Side-chain choices in a minibinder against a bacterial DNA repair protein

The target is a bacterial methylated-DNA--protein-cysteine methyltransferase: MDETWGTLRRATSARDGSRLQAAAVDGGPRTTGARRAGQPPATVASATAPGPIHTAWLDSPLGPLLAAACDEGIVLLEFGEPDRADAQLAALCRLVGAPLGAGDHPLLRRLAHELAEYFAGTRRSFTLPLVDPGSDFQRRVWRALRDIPYGETCSYAALAAAVGHPRACRAVGNANRQNRIAILIPCHRVVNQDGRLGGYGGGIWRKKWLLALERGHPPLK

The starting binder has 67 residues and three helices: MSLEEWGKRGVKRILESVAEILGPEEVDDEDFEEQERFLERFRGLSEEERRLLREYREEYRRLRRRR

Here is the predicted structure of the unmutated complex.
């Protein structure tokens, strides 16, 4: 009854006095088999070998995020599960052409800080460099995703048109789902033209939450 | 925070985070099912955690029915 709803309201009221903060942890990845069929050629990467990939588990109100960075930028940010992480990181290392590195990394510390501000509703854009290996088509889609403003959404059809392939909504949707850098590349901001959410790699409940957070904290002017 | 520390309070944190942002009309049974599957794969659920999930799910259903 009213007691039950009061419990839920008390939990929501507490957010005014608390801030959720991303924090580094140890852990694991997940793997997507579909990535193997379209991988960029290793020969392009062999011209300049990248440095090692450092990893961290970052805290979030929606569960831990597995993050990875090399000196060039963030290469992974996904909601993850500890028992899948080793396989996911092994696949990421093969894709990037770099081994795992030991220890902390300054880009992961910046990412943790910026994510804490984002989840608190005070940050609407990120300053981190991103490394986003993929096919030419995938990279066009992911670049276009970054143009969707905080607090706004874009249809799959509009995204397909924006990348120059207006009849390729299904392929655009597949590329959107294969984004490895959640939140920073805002794949959660793409919805169906009728407003239905479609899918999200981290689960529709997280997509609902992220969209609602952003609606509650619109940009100034 | 470590994964071990998160695992000790993760169910409550997710339920509170959802309640902070989403109202009862925005959370359906499938959302609770997805959350539960995630938590089971993460490290499993204790008896207390299963009870907490059931209580929140029933509270959401009750609030939707009264409206």
């Amino acid at each position: 009854m009213d007691e039950t709803w009061g419990t839920l309201r008390r939990a929501t009221s507490a957010r005014d006095g608390s801030r959720l903060q991303a924090a580094a942890v140890d852990g694991g990845p997940r793997t997507t088999g579909a990535r193997r069929a379209g991988q960029p050629p290793a020969t392009v990467a062999s011209a300049t070998a990248p440095g090692p990939i450092h990893t961290a588990w970052l805290d979030s109100p929606l569960g831990p995020l597995l993050a990875a960075a090399c000196d060039e930028g963030i290469v992974l940010l996904e909601f993850g599960e500890p028992d899948r992480a080793d396989a996911q990181l092994a696949a990421l290392c093969r894709l990037v052409g770099a081994p795992l590195g030991a220890g902390d990394h300054p880009l992961l510390r910046r990412l943790a800080h910026e994510l804490a501000e984002y989840f608190a509703g005070t940050r609407r854009s990120f300053t981190l460099p991103l490394v986003d290996p993929g096919s030419d088509f995938q990279r066009r889609v992911w670049r276009a995703l970054r143009d969707i403003p905080y607090g706004e959404t874009c249809s799959y059809a509009a995204l397909a048109a924006a990348v120059g392939h207006p009849r390729a909504c299904r392929a655009v949707g597949n590329a959107n789902r294969q984004n490895r850098i959640a939140i920073l590349i805002p794949c959660h901001r793409v919805v169906n033209q009728d407003g239905r959410l479609g899918g999200y790699g981290g689960g529709i409940w997280r997509k609902k939450w992220l969209l609602a957070l952003e609606r509650g904290h619109p940009p100034l002017k | 925070m470590s994964l071990e520390e998160w695992g000790k309070r993760g169910v409550k944190r997710i339920l509170e985070s959802v309640a902070e942002i989403l109202g009862p009309e925005e959370v359906d049974d499938e959302d609770f099912e997805e959350q539960e599957r995630f938590l089971e794969r993460f490290r499993g659920l204790s008896e207390e955690e299963r009870r907490l999930l059931r209580e929140y799910r029933e509270e959401y259903r009750r609030l939707r029915r009264r409206r």

The site has two main parts. One is a target loop running from Asp59 to Pro64, with Trp57, Glu81 and Pro82 nearby. The other is a target helix bearing Trp205, Arg206, Lys208 and Trp209. The binder meets them chiefly through its first two helices and the loop between them.

All structures here, and all gains, losses and ties, are computed rather than measured. Each variant makes substitutions in the parent sequence, meaning the best binder so far.

Binder Phe38, in the second helix, rests against target Glu81. Does Phe38 to Ile give better affinity than the parent sequence has?

Prediction: No, far poorer affinity. The variant has no reliable placement on the target. Isoleucine branches close to the backbone and probably cannot replace a broad aromatic face.

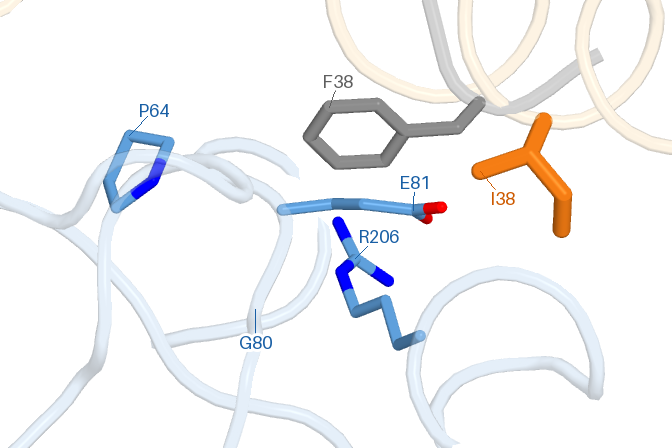
Phe38 to Ile, with the old side chain gray, the new one orange, and target Pro64, Gly80, Glu81 and Arg206 blue. Dashes in these pictures mark polar contacts in a single prediction; only those that persist from model to model count as bonds in the text.

Binder Val18 touches target Trp205, while binder Arg41 forms a salt bridge with target Glu81 near the like-charged target Arg84. Are Val18 to Leu and Arg41 to Leu worth making together?

Prediction: Probably not; binding is expected to fall sharply. No convincing complex emerges. Crowding at the tryptophan or loss of the salt bridge could be responsible, but the two cannot be separated.

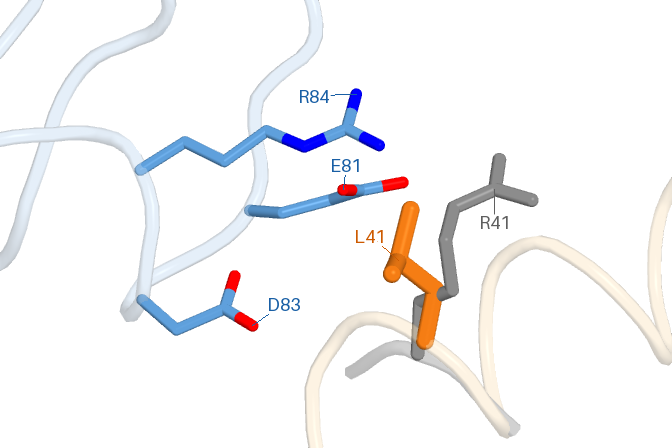
Arg41 to Leu beside target Glu81, Asp83 and Arg84.

Binder Phe42, in the second helix, lies against target Pro64 and Pro82. How does Phe42 to Leu change predicted affinity?

Prediction: It falls steeply, and the binder's position becomes uncertain. Aromatic rings stack well on prolines, so being hydrophobic may not be enough here.

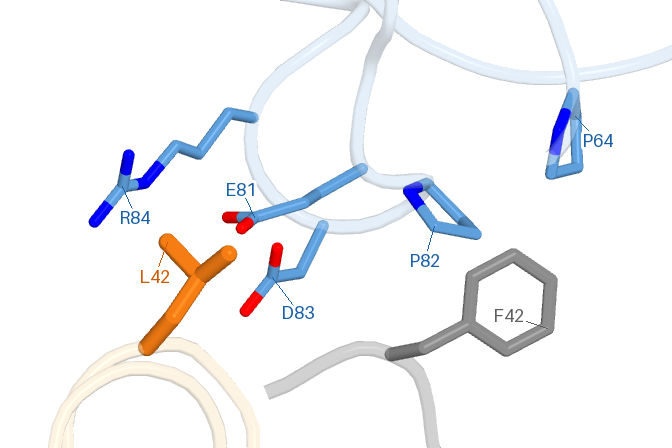
Phe42 to Leu near target Pro64, Glu81 and Pro82.

Binder Arg13, in the first helix, makes a salt bridge with target Asp59, and binder Glu59, in the third, grazes target Leu8. Do Arg13 to Pro and Glu59 to Val improve affinity?

Prediction: No, much poorer affinity, with no dependable bound arrangement. Proline removes the charge and tends to break helices, making it the likelier cause, although neither substitution is tested alone.

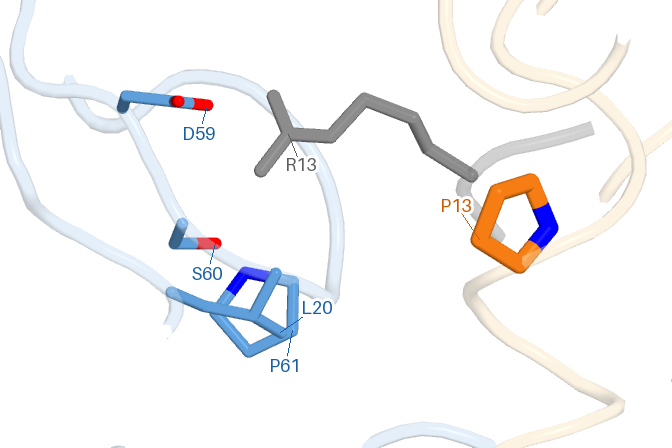
Arg13 to Pro near target Asp59, Ser60 and Pro61.

Binder Leu22, in the loop after the first helix, nestles against target Lys208 and Trp209. Is Leu22 to Lys worthwhile?

Prediction: Probably not; a large loss of binding is expected. The variant cannot be placed with confidence. A positive charge plausibly suits neither the neighboring lysine nor this hydrophobic contact. The starting design remains the parent sequence.

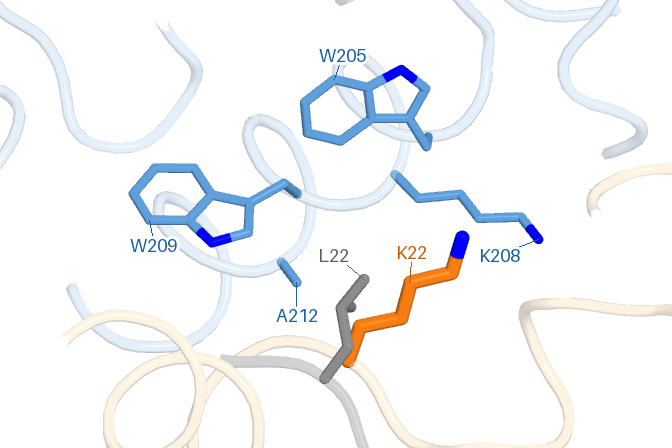
Leu22 to Lys among target Trp205, Lys208, Trp209 and Ala212.

Binder Gln35, in the second helix, leans on target Trp205. What happens to predicted affinity with Gln35 to Met?

Prediction: It rises, and Met35 joins the parent sequence. Methionine touches the same tryptophan. Its flexible, sulfur-containing side chain probably suits the indole ring better than a polar amide of similar length does.

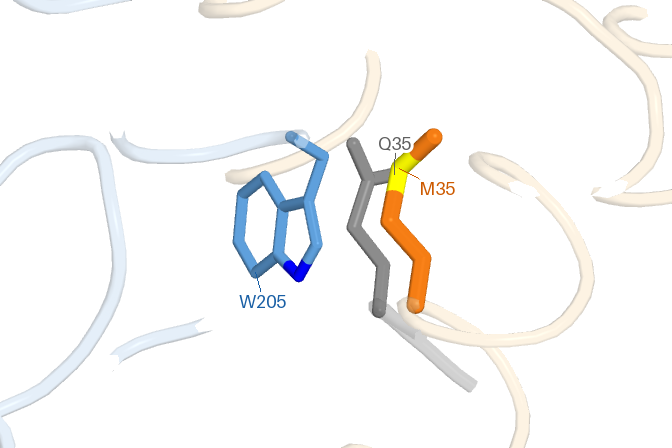
Gln35 to Met beside target Trp205.

Binder Ser17, in the first helix, touches target Pro61 and Trp209. It hydrogen bonds to the proline's backbone and, through its own backbone, to the tryptophan. Does Ser17 to Glu give better affinity?

Prediction: No, poorer affinity. Glutamate still touches Pro61 and keeps the backbone bond to Trp209, but loses the other hydrogen bond and the packing against Trp209. The spot seems to suit a small hydrogen bond donor.

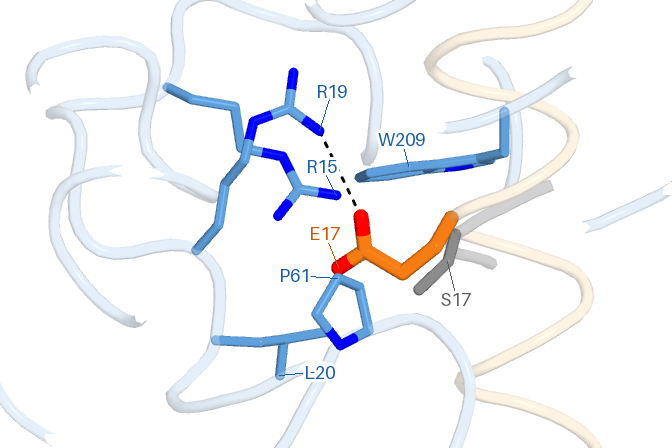
Ser17 to Glu with nearby target residues, including Pro61 and Trp209.

Binder Ile21, late in the first helix, covers target Trp209, Ala212 and Leu213. Is Ile21 to Phe worth making?

Prediction: Not for binding; little change is expected, and Ile21 stays. Phenylalanine meets the same residues, suggesting that this patch accepts more than one hydrophobic shape.

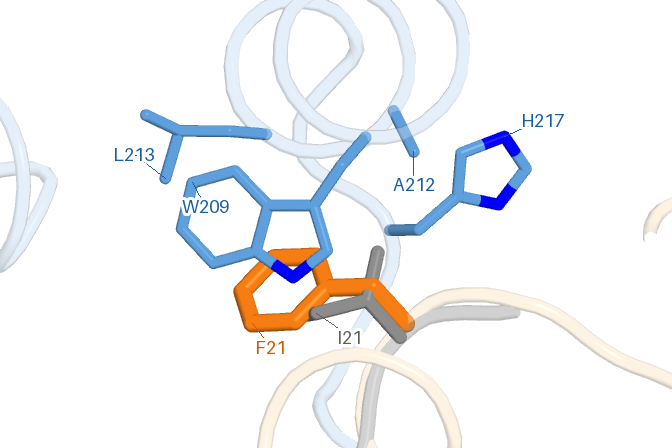
Ile21 to Phe near target Trp209, Ala212, Leu213 and His217.

Binder Trp6, in the first helix, lies over target Gly63 and Pro64 and hydrogen bonds to target Asp59. How does predicted affinity respond to Trp6 to Phe?

Prediction: It holds about steady, so Trp6 is retained. Phenylalanine preserves the packing without the hydrogen bond, which implies that the ring matters more than that bond.

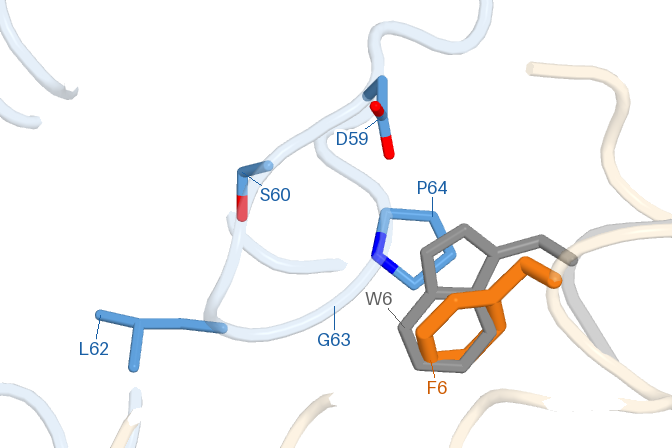
Trp6 to Phe beside target Asp59, Gly63 and Pro64.

Binder Met1, at the amino terminus, touches target Asp59. Does Met1 to Ser improve affinity?

Prediction: No, about equal affinity, and Met1 stays. Serine makes no lasting contact, while binder Arg41 gains a salt bridge with target Asp83. The terminal contact may be minor, or its loss may be offset.

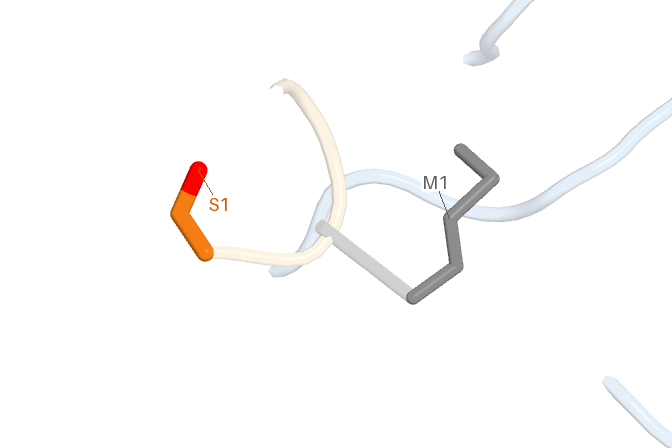
Met1 to Ser, with no target residue close enough to draw.

Binder Trp6 still covers target Gly63 and Pro64 and bonds to target Asp59. Is Trp6 to Arg worthwhile?

Prediction: Probably not; binding is expected to fall. Arginine only brushes Asp59, and the binder shifts. Binder Leu3 loses target Trp57, Pro64 and Pro82, although binder Ile14 gains target Gly63 and binder Phe42 gains target Trp57. A ring at position 6 probably helps seat this end of the helix.

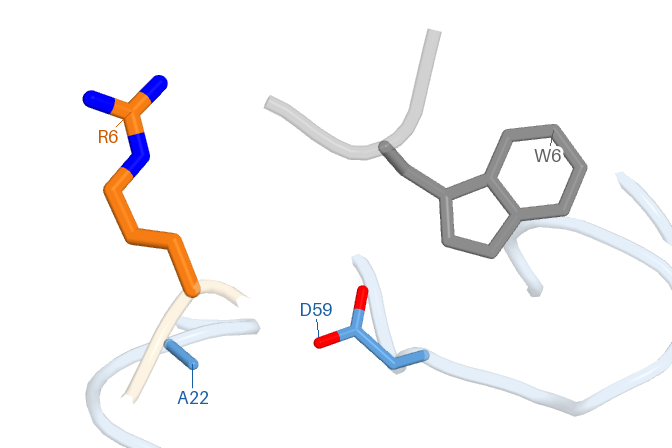
Trp6 to Arg near target Ala22 and Asp59.

Binder Trp6 and Phe42 both meet target Pro64, the former also reaching target Asp59 and Gly63, the latter target Pro82. What do Trp6 to Asn and Phe42 to Ile do to predicted affinity?

Prediction: It falls greatly. Asn6 scarcely reaches Asp59, and Ile42 contacts target Glu81 and Pro82. The binder moves, its Leu3 leaving Pro64 and its Ile14 gaining Gly63. Stripping both rings from around Pro64 is a plausible cause, though each substitution's share is unknown.

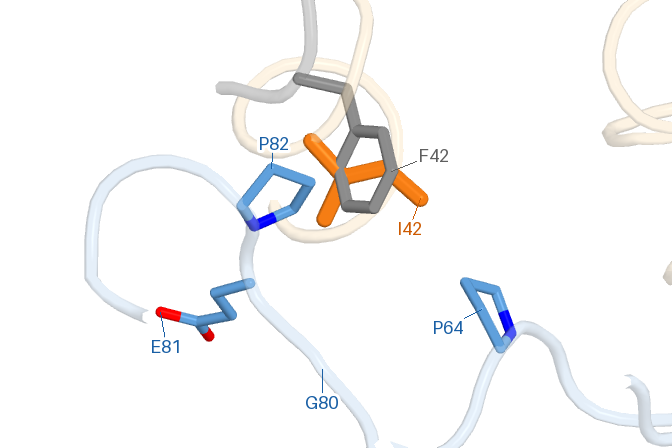
Phe42 to Ile among target Pro64, Gly80, Glu81 and Pro82.

In the current parent sequence, binder Phe38 rests against target Arg206. Does Phe38 to Trp give better affinity?

Prediction: Yes, better affinity, and Trp38 is carried forward. It contacts both target Glu81 and Arg206. The larger ring probably spans these side chains more fully, which also fits the loss predicted with the smaller isoleucine. Binder Met1 also gains a backbone-to-backbone hydrogen bond with target Trp57.

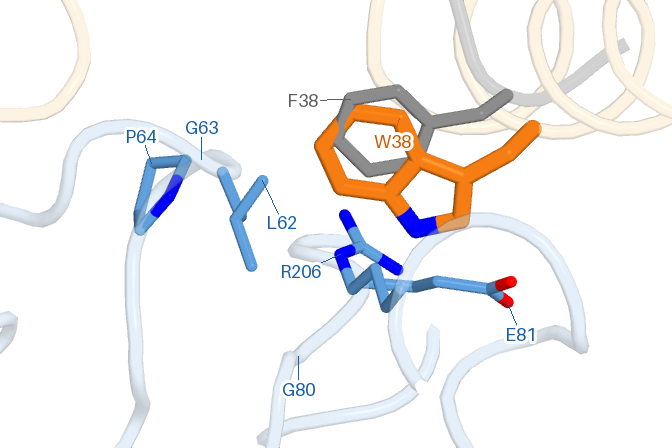
Phe38 to Trp near target Pro64, Glu81 and Arg206.

Binder Trp6 sits on target Gly63 and Pro64, while binder Glu20, further along the same helix, skims target Pro218 and Pro219. Are Trp6 to Arg and Glu20 to Lys worth combining?

Prediction: Probably not; weaker binding is expected. Arg6 only grazes target Arg10, as Lys20 does target Pro219. The binder shifts, and its Met1 loses the bond to target Trp57 and contact with target Asp59 and Pro64. Arg6 is unfavorable alone and could explain this, leaving the effect of Lys20 unclear.

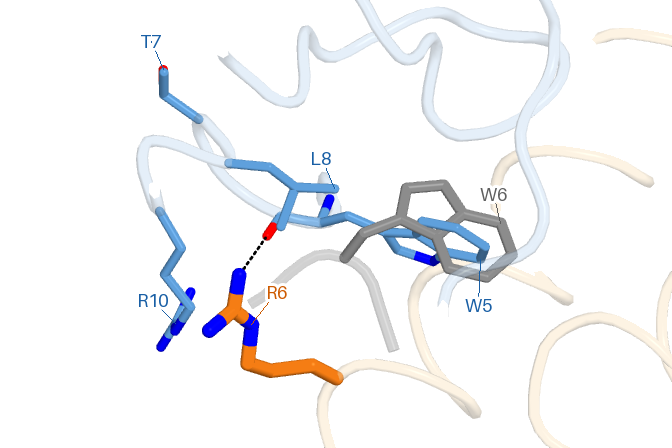
Trp6 to Arg near target Trp5, Thr7, Leu8 and Arg10.

Binder Arg9 and Arg43, in the first and second helices, make no persistent contact with the target. How do Arg9 to Asn and Arg43 to Lys change predicted affinity?

Prediction: It rises, and both enter the parent sequence. Neither new residue engages the target consistently, so the contacts do not explain the gain, and neither can be credited alone.

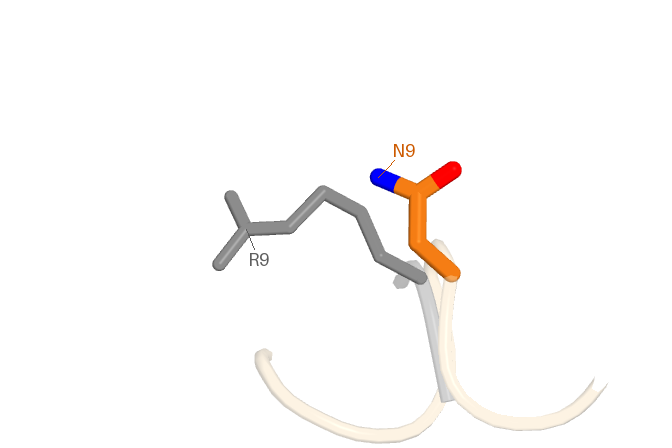
Arg9 to Asn, with no target residue near enough to show.

Binder Glu26, in the connecting loop, hydrogen bonds through its backbone to target Lys208. Does Glu26 to Asp improve affinity?

Prediction: No, about equal affinity, so Glu26 remains. Aspartate keeps the bond, presumably because a backbone interaction depends little on side-chain length.

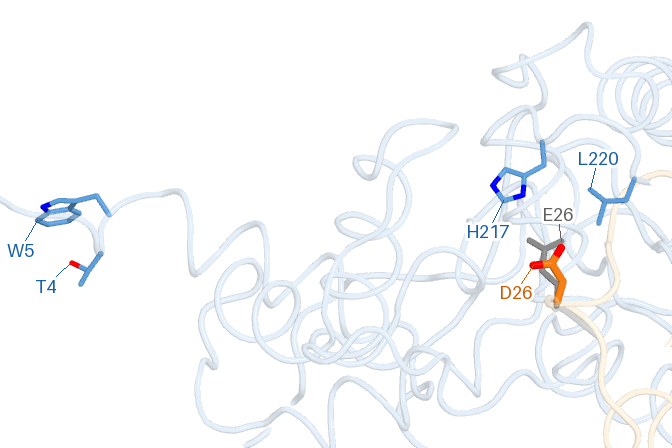
Glu26 to Asp with target Thr4, Trp5, His217 and Leu220.

Binder Asp31, in the second helix, touches target Trp205 and forms a salt bridge with target Lys208. Is Asp31 to Asn worth making?

Prediction: Not for binding; no real change is expected, and Asp31 stays. Asparagine loses Trp205 but touches and hydrogen bonds to Lys208, while binder Glu34 gains packing against target Ile204. A neutral polar partner appears sufficient for this lysine.

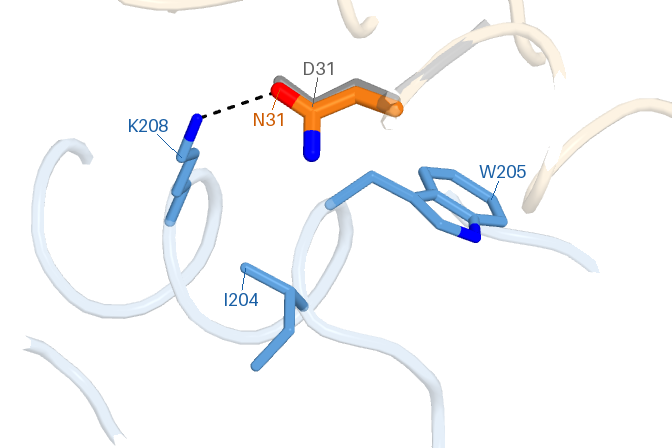
Asp31 to Asn beside target Ile204, Trp205 and Lys208.

Binder Glu20 now lies against target Pro219. What does Glu20 to Asp do to predicted affinity?

Prediction: It stays about level, and Glu20 is kept. The shorter side chain has no stable target contact, suggesting that this peripheral interaction contributes little.

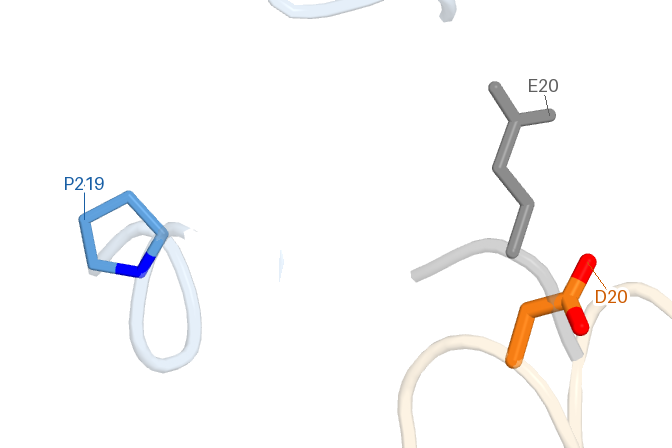
Glu20 to Asp near target Pro219.

The best design overall carries Arg9 to Asn, Gln35 to Met, Phe38 to Trp and Arg43 to Lys. It is predicted to bind far better than the starting design, and its interface is modelled with confidence.

Its sequence is: MSLEEWGKNGVKRILESVAEILGPEEVDDEDFEEMERWLERFKGLSEEERRLLREYREEYRRLRRRR

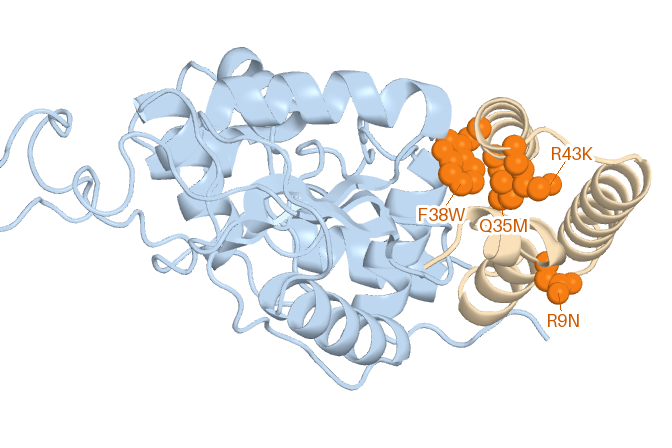
The whole final complex, with the target pale blue, the binder pale orange and the side chains that differ from the start as orange spheres.

Around target Gly63, Pro64 and Pro82, the predictions favor aromatic side chains: Trp or Phe at binder position 6 and Phe at 42, with binder Leu3 packing alongside. At binder position 38 they favor the broad ring of Trp, reaching target Glu81 and Arg206.

Along target Trp205 and Trp209, they favor nonpolar cover from the binder: Met at 35, Leu at 22 and Ile or Phe at 21. Binder Ile14 and Val18 add to this surface, though neither is tested alone. Among the binder's polar positions, the predictions prefer Ser at 17 and accept Asp or Asn at 31. The best model also retains salt bridges from binder Arg13 and Arg41 to target Asp59 and Glu81, whose separate value is unknown. Binder Asn9 and Lys43 are favored as a pair, for no evident reason.

The predictions tolerate the single substitutions tried at binder positions 1, 20 and 26. They argue against trading the interface rings for aliphatic or polar side chains, against Glu at 17 or Lys at 22, and probably against proline within the first helix.